# A helical minibinder against Mini-ribonuclease 3

The starting design is a 63-residue minibinder that lays two helices against Mini-ribonuclease 3 from Cyanophyceae. All structures and binding effects described here are computed rather than measured.

Target sequence: MLYCLPFPFLQPASLSLAEVRSVSPAALAYIGDAVFELYIRRYCLLPPSRLRDYHQKVVSYVRAETQAEMVRDLYPLLSDDEQAILKQGRNAAAGGPKRINLETYQYATGFEALIGYLYLTDTTRLEELLAQIKFDRSSPDPA

Starting design: DDDDDEDEDDKKINLYLYLRKENYELFYDAVKKNAGASDDVQDKIFLSSLIIDILITIYVFFN

Co-folded model of the target and the binder:
């Protein structure tokens, strides 16, 4: 069971949909932030590079503007339930300080809530969606 | 007055996530503006980003 999941970490965390629906959208985004960062760190790990260059590449994909672009590109592939979770995460972001464009931040938070939701309910679906992301679109300039 | 403790925790989570994104945005912009700078300057930008991430965690959850 655990070994058949596409992520290279422990995967016994399939919560029931009722259990996950009781989790606040903020808490979904909180776990989704960690899950997506892990995915991107794994994605960027090879070939090895200096730590600061590795960090720079990871940041280029996890920053709010890039996440907002990713979720907009993925939107046509989302089910109705996935779109509803995304909207809940976007709405949950309404109260923070405005140092980043609010709409961009809301989409990024919505994306992380969706990732958290799928991590807890359907890791196969999560892997399918993350595989559709086109990283070359948002790659940092080589310097 | 009937607010749940979860609402305050959600506000802390939202602030944490916002400040993390701001720090990443600041780092991203600093790297672009200093493309071609010496390794020492680029290393200091990187170190500053890591220190700020630690400070964000302390500020939000232990303040």
């Amino acid at each position: 069971m655990l070994y058949c999941l596409p992520f290279p970490f422990l995967q016994p965390a399939s919560l029931s949909l009722a259990e996950v629906r009781s989790v606040s959208p903020a808490a979904l985004a909180y776990i989704g932030d960690a899950v997506f960062e892990l995915y991107i760190r794994r994605y960027c790990l090879l070939p090895p590079s200096r730590l600061r260059d590795y960090h720079q590449k990871v940041v280029s994909y996890v920053r709010a503007e890039t996440q907002a672009e990713m979720v907009r590109d993925l939107y046509p592939l989302l089910s109705d339930d996935e779109q509803a979770i995304l909207k809940q995460g976007r709405n949950a972001a309404a109260g923070g300080p405005k140092r980043i464009n609010l709409e961009t931040y809301q989409y990024a938070t919505g994306f992380e809530a969706l990732i958290g939701y799928l991590y807890l309910t359907d890791t196969t679906r999560l892997e399918e969606l993350l595989a559709q992301i086109k990283f070359d679109r948002s790659s940092p300039d080589p310097a | 007055d009937d607010d749940d403790d979860e609402d305050e925790d959600d506000k802390k989570i939202n602030l944490y996530l916002y400040l993390r994104k701001e720090n990443y945005e600041l780092f991203y912009d600093a790297v672009k503006k200093n493309a071609g700078a010496s390794d020492d300057v680029q290393d200091k930008i990187f170190l500053s980003s890591l220190i700020i991430d630690i400070l964000i965690t302390i500020y939000v959850f232990f303040n």

The first helix supplies most of the interface. Its Ile13, Tyr16 and Leu17 gather around target Tyr30, its Lys21 and Glu25 pair with target Glu112 and Arg63, and its Phe27 rests on target His55, Gln56 and Val59. The second helix brings Asp39, Asp43 and Phe46 to target Arg52. Each round alters the baseline, meaning the best design so far.

## The middle of the first helix

Round 1 makes Y18S/L26I, which basically pushes predicted binding upward. Ser18 gives up the tyrosine's contact with target Pro97 and settles against target Tyr105, while Ile26 reaches target Arg99, which the leucine did not steadily touch. Binder Glu22 and Asp29 also gain polar contacts with that loop, suggesting a closer fit. Both changes enter the baseline.

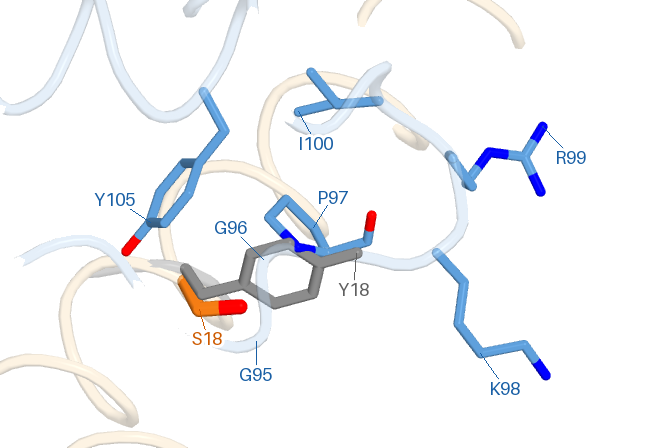
Y18S near target Pro97, Arg99 and Tyr105, with the old side chain gray, the new one orange and target residues blue. In every panel, a dashed line is a polar contact in that particular model; the discussion ignores those that don't recur across predictions.

In round 2, the K21D/Y28N variant shows reduced predicted binding. Binder Lys21 had hydrogen-bonded to target Val62 and Gln67 and paired with Glu112. Aspartate loses all of these and brings negative charge toward an acidic site, while Asn28 loses the tyrosine's contact with target Ser60. The baseline stands.

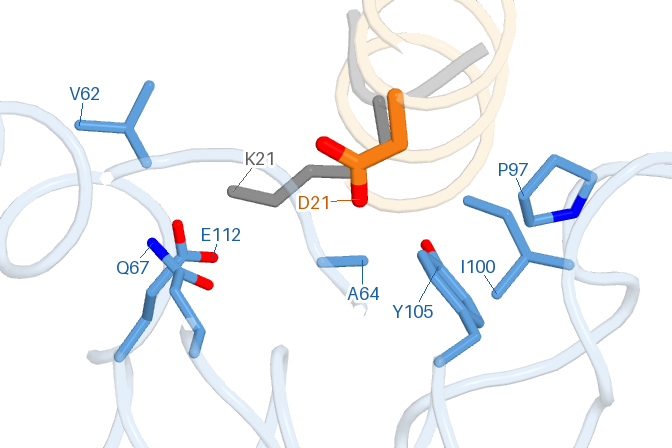
K21D near target Val62, Gln67 and Glu112.

Round 3, L17I/S18Q/D39Q, seems to diminish predicted affinity greatly and is discarded. Gln18 gains contacts with target Gly95 through Pro97, but Ile17 no longer touches target Asp33. Gln39 replaces salt bridges to target Arg50 and Arg52 with hydrogen bonds, probably a poorer match for that basic patch.

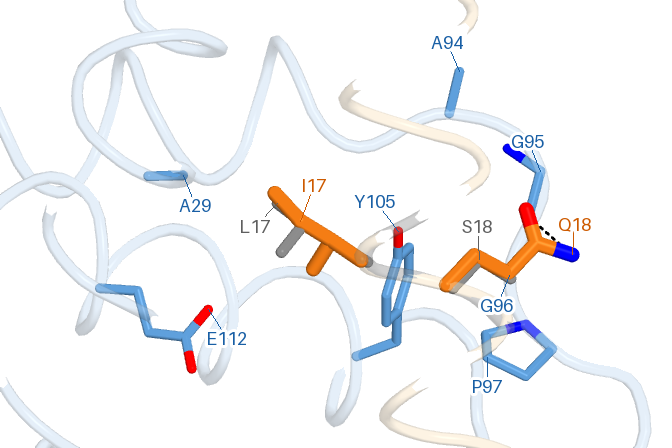
S18Q and L17I near target Ala29, Gly95 and Tyr105.

Round 4 tries I13V/L17Y/R20K, and judged against the baseline, its modelled hold is far looser. Tyr17 adds a hydrogen bond to target Glu112, and Lys20 preserves the arginine's salt bridges. However, the shorter Val13 loses target Ala26 and Ala27, and binder Asn14 loses its hydrogen bonds. The new ring may unsettle this stretch of helix, and nothing is kept.

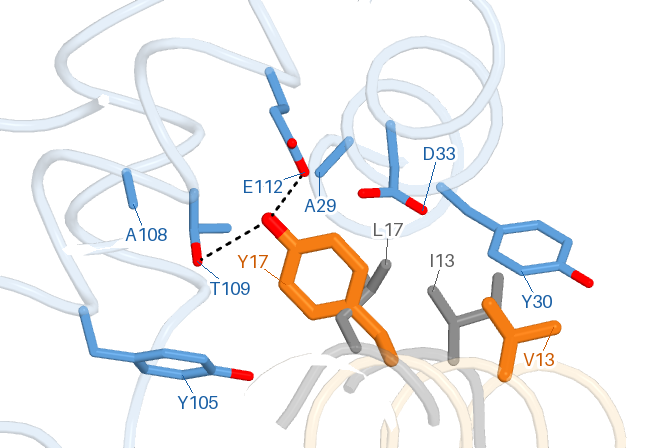
L17Y and I13V near target Tyr30, Tyr105 and Glu112.

In round 5, the I13F/E22D/Y28N variant's predicted grip is looser than before, so it is set aside. Phe13 and Asp22 keep their predecessors' partners, whereas Asn28 again loses target Ser60. Removing the ring at binder position 28 is a plausible cost, though it is never tested alone.

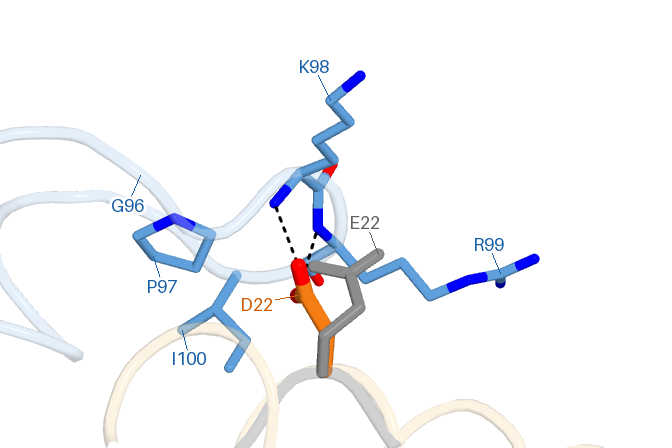
E22D beside target Pro97, Lys98 and Arg99.

Round 6 makes N14Y/S18M, which spares predicted affinity without raising it. Tyr14 spreads over target Ala26, Ala92, Ala93 and Thr109, and Met18 reaches target Pro97. Losses elsewhere, including binder Phe61's contact with target Tyr30, may offset the added packing. The baseline is unchanged.

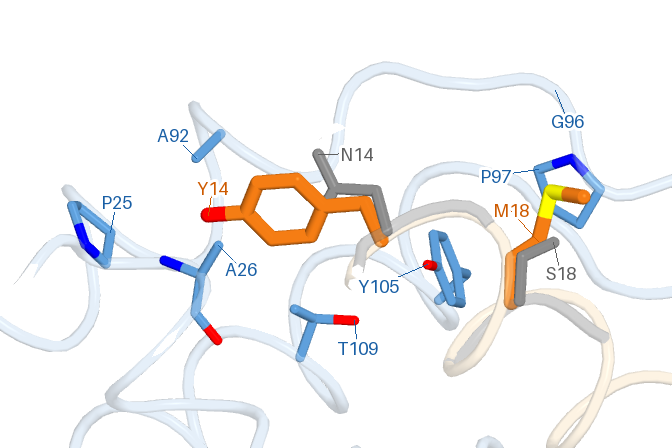
N14Y and S18M near target Ala26, Ala92 and Pro97.

## Around the target's Arg63 and Arg99

In round 7, L17N/K21N/E25A pushes predicted binding sharply downward and is dropped. Polar Asn17 loses the leucine's packing on target Ala29 and Asp33, Asn21 loses the salt bridge to target Glu112, and Ala25 cannot pair with target Arg63. These losses come together, so their costs cannot be separated.

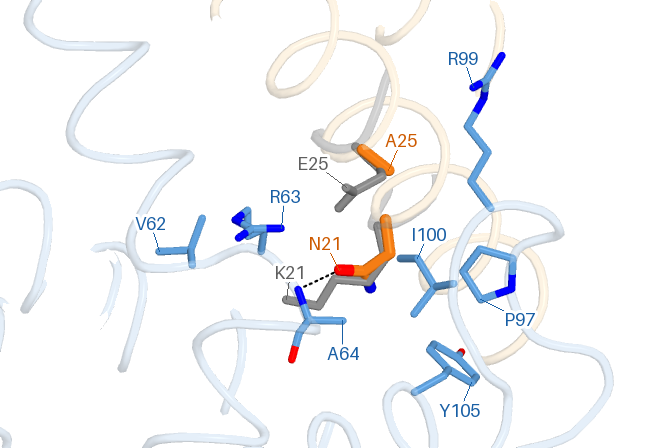
K21N and E25A near target Arg63, Ala64 and Arg99.

The E25D/D39R variant of round 8 shows weaker modelled binding and is not kept. Asp25 still pairs with target Arg63 and adds a salt bridge to Arg99. Arg39 looks the likelier culprit, since it removes the bridges to target Arg50 and Arg52 and puts positive charge beside the former.

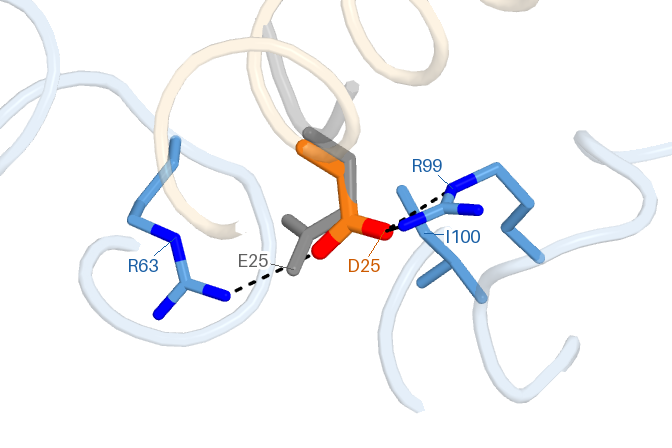
E25D with target Arg63, Arg99 and Ile100.

Round 9, E25R/F27W/D43N, appears to cut predicted affinity severely. Arg25 cannot pair with target Arg63, the larger Trp27 finds no stable contact where phenylalanine sat, and Asn43 holds target Arg52 by a hydrogen bond instead of a salt bridge. Binder Glu22 also loses its bonds to the target's backbone. The baseline stays.

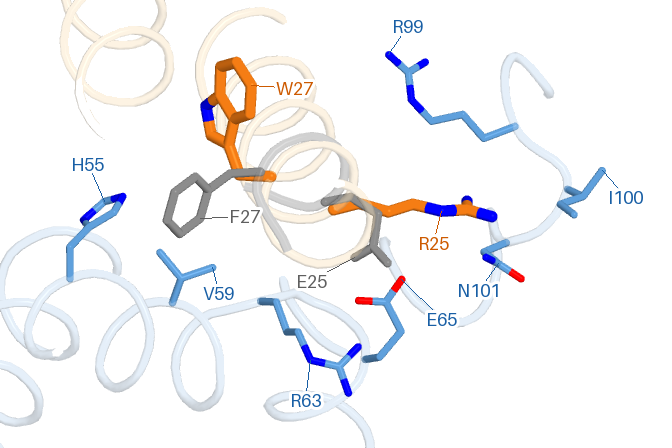
F27W and E25R near target His55, Val59 and Arg63.

Round 10 introduces E22Y/F27Y/K32E, whose computed hold is looser than the baseline's. Tyr27 retains the phenylalanine's partners, and binder position 32 had little contact to lose. Tyr22, however, forfeits the glutamate's hydrogen bonds to the backbone of target Lys98 and Arg99, which may explain the decline. None is carried forward.

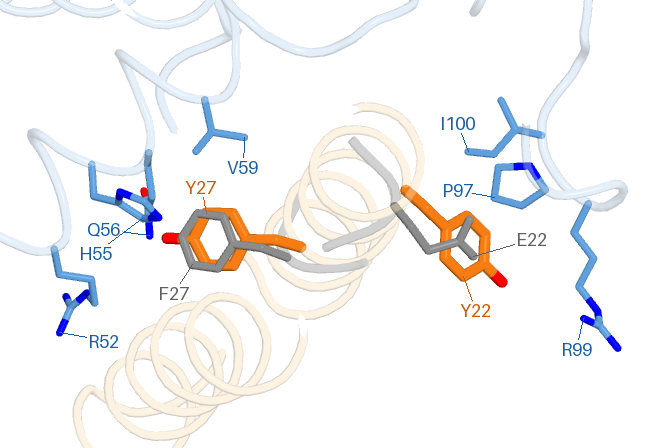
E22Y and F27Y near target His55, Val59 and Arg99.

## The alanine patch and the second helix

In round 11, the N14Y/Y24D/S49H variant's predicted grip is tighter than before. Tyr14 covers target Ala26, Ala92 through Ala94 and Thr109, small residues that leave room for a ring, and hydrogen-bonds to the Ala26 backbone. His49 forms a hydrogen bond with target His55, which serine only grazed. Asp24 keeps target Val59 but loses Glu37 and Val62.

Because N14Y brought no net gain alongside S18M, the credit belongs to this combination as a whole. All three changes enter the baseline.

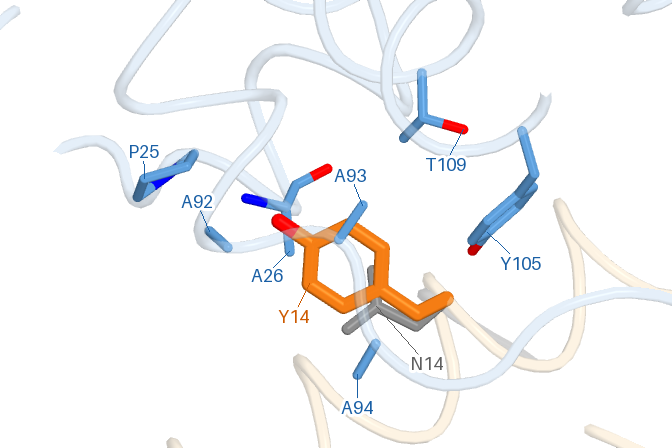
N14Y among target Ala26, Ala92, Ala93, Ala94 and Thr109.

Round 12's V31M/Q42K leaves predicted affinity about level and is not adopted. Met31 keeps target Gln56 and extends to Arg52, while Lys42 swaps a hydrogen bond with that arginine for a nearby like charge. The effects may cancel.

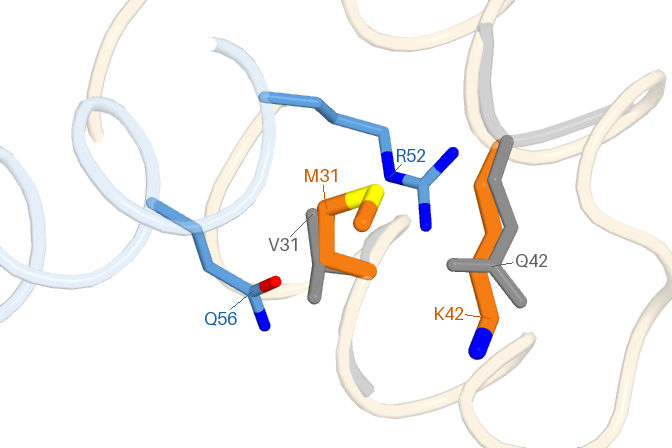
Q42K and V31M beside target Arg52 and Gln56.

In round 13, Y14R/V31M basically moves predicted binding nowhere, and the baseline remains. Arg14 only brushes the patch that tyrosine covered, while Met31 again reaches target Arg52. Hydrogen bonds regained by binder Ser18 and Lys21 may help compensate.

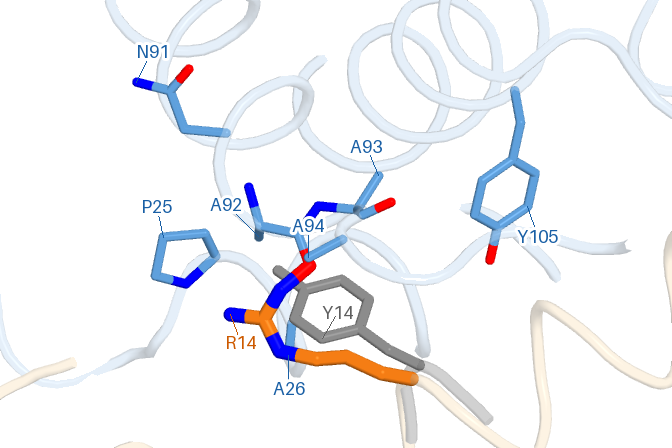
Y14R near target Ala26, Ala92 and Tyr105.

Round 14's Y14R/E22V variant shows reduced binding in the model and is discarded. Arg14 again leaves the patch largely bare, and Val22 touches the target loop without bonding to the backbone of Lys98 and Arg99. Since Y14R was tolerated in the previous round, suspicion falls on the loss of binder Glu22.

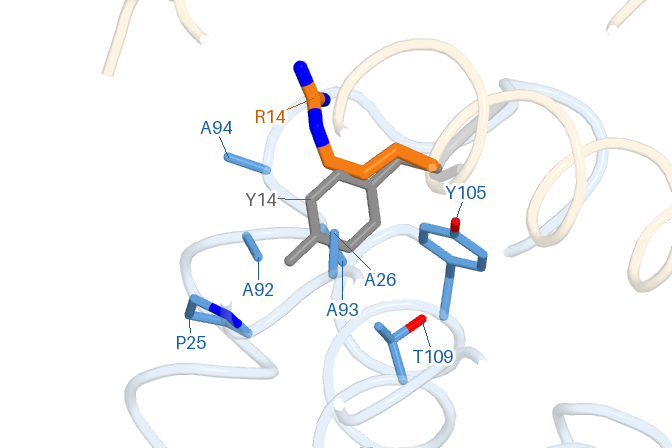
Y14R near target Ala92, Ala94 and Thr109.

## Along the length of the interface

Round 15, L17K/D24E/I26V, seems to lower predicted affinity and is dropped. Glu24 and Val26 keep the same target partners. Lys17 gains a salt bridge to target Glu112, but binder Tyr14 and Ser18 lose some packing, so the added charge pair may not repay disturbing the leucine's fit.

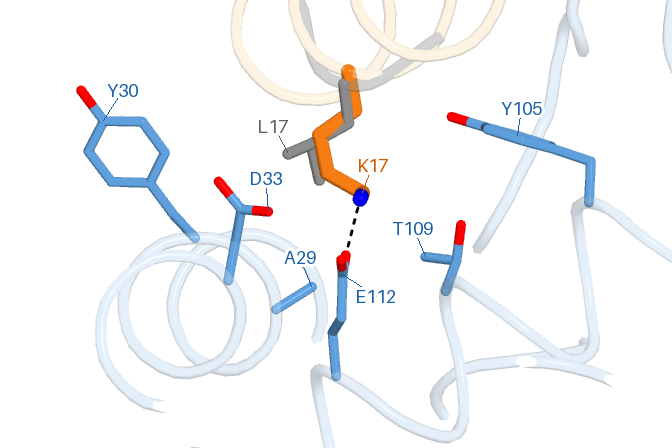
L17K near target Ala29, Thr109 and Glu112.

Round 16 tests Y14W/E25V, and against the baseline its predicted hold is looser. Trp14 covers even more of the patch, adding target Pro25 and Ala29, but Val25 loses the salt bridge to target Arg63. Extra nonpolar contact apparently fails to replace the lost polar ones, and neither change is kept.

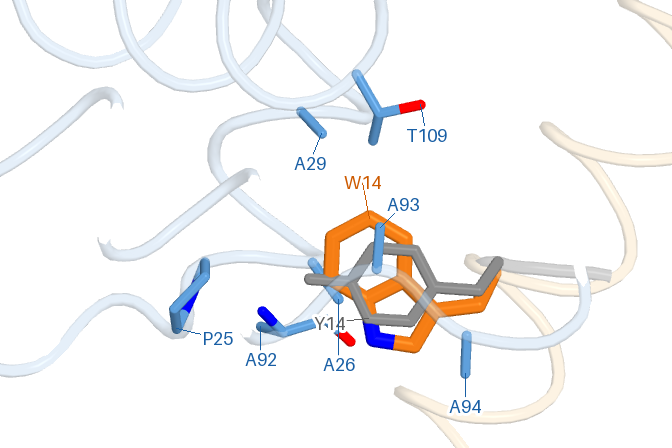
Y14W among target Pro25, Ala26, Ala29 and Ala92.

In round 17, the Y28D/Q42Y variant's modelled grip is looser than before, so the baseline stands. Asp28 gains a salt bridge to target Arg63 but, like asparagine earlier, loses target Ser60. Tyr42 drops a hydrogen bond to target Arg52, and binder Lys32 now lies near the like-charged Arg63. Any of these could contribute.

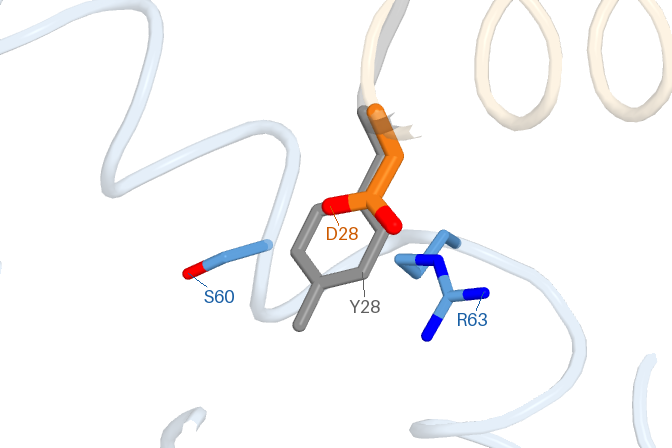
Y28D with target Ser60 and Arg63.

Round 18's Y14I/F46M spares predicted affinity but offers no gain and is not adopted. Ile14 keeps only target Ala26 and Ala92, and Met46 keeps target Arg52 and His55 while losing Leu51. Renewed hydrogen bonds from binder Ser18 and Lys21 may balance the reduced packing.

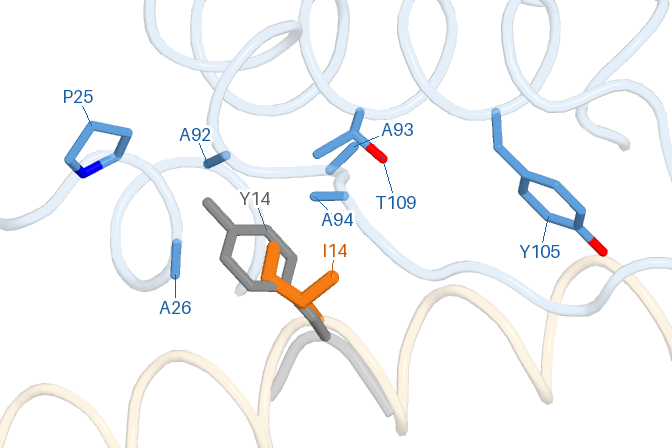
Y14I near target Ala26, Ala92 and Thr109.

## What the target asks of a binder

The best design comes from round 11 and carries N14Y/Y18S/Y24D/L26I/S49H. It is predicted to bind far better than the start, and its interface is modelled with confidence.

Final design: DDDDDEDEDDKKIYLYLSLRKENDEIFYDAVKKNAGASDDVQDKIFLSHLIIDILITIYVFFN

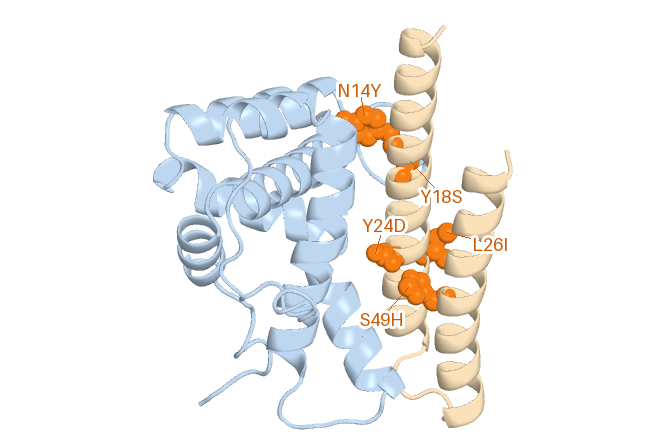
The whole final complex, with the target pale blue, the binder pale orange and side chains that differ from the start as orange spheres.

Because every round combines changes, the preferences of single positions are inferences. The predictions favor matched charges: binder Lys21 against target Glu112, binder Glu25 against target Arg63, and binder Asp39 and Asp43 at the basic patch around target Arg52. They also favor glutamate at binder position 22, bonding to the backbone of target Lys98 and Arg99.

For packing, they favor the binder's Leu17, Phe27 and Tyr28, along with a small Ser18 paired with Ile26, and the combination of Tyr14, Asp24 and His49. Binder positions 14, 31 and 46 appear more forgiving. The predictions argue against neutralizing or reversing the matched charges, replacing Leu17, enlarging Phe27 or removing the ring of Tyr28, even when the variant gains new contacts in exchange.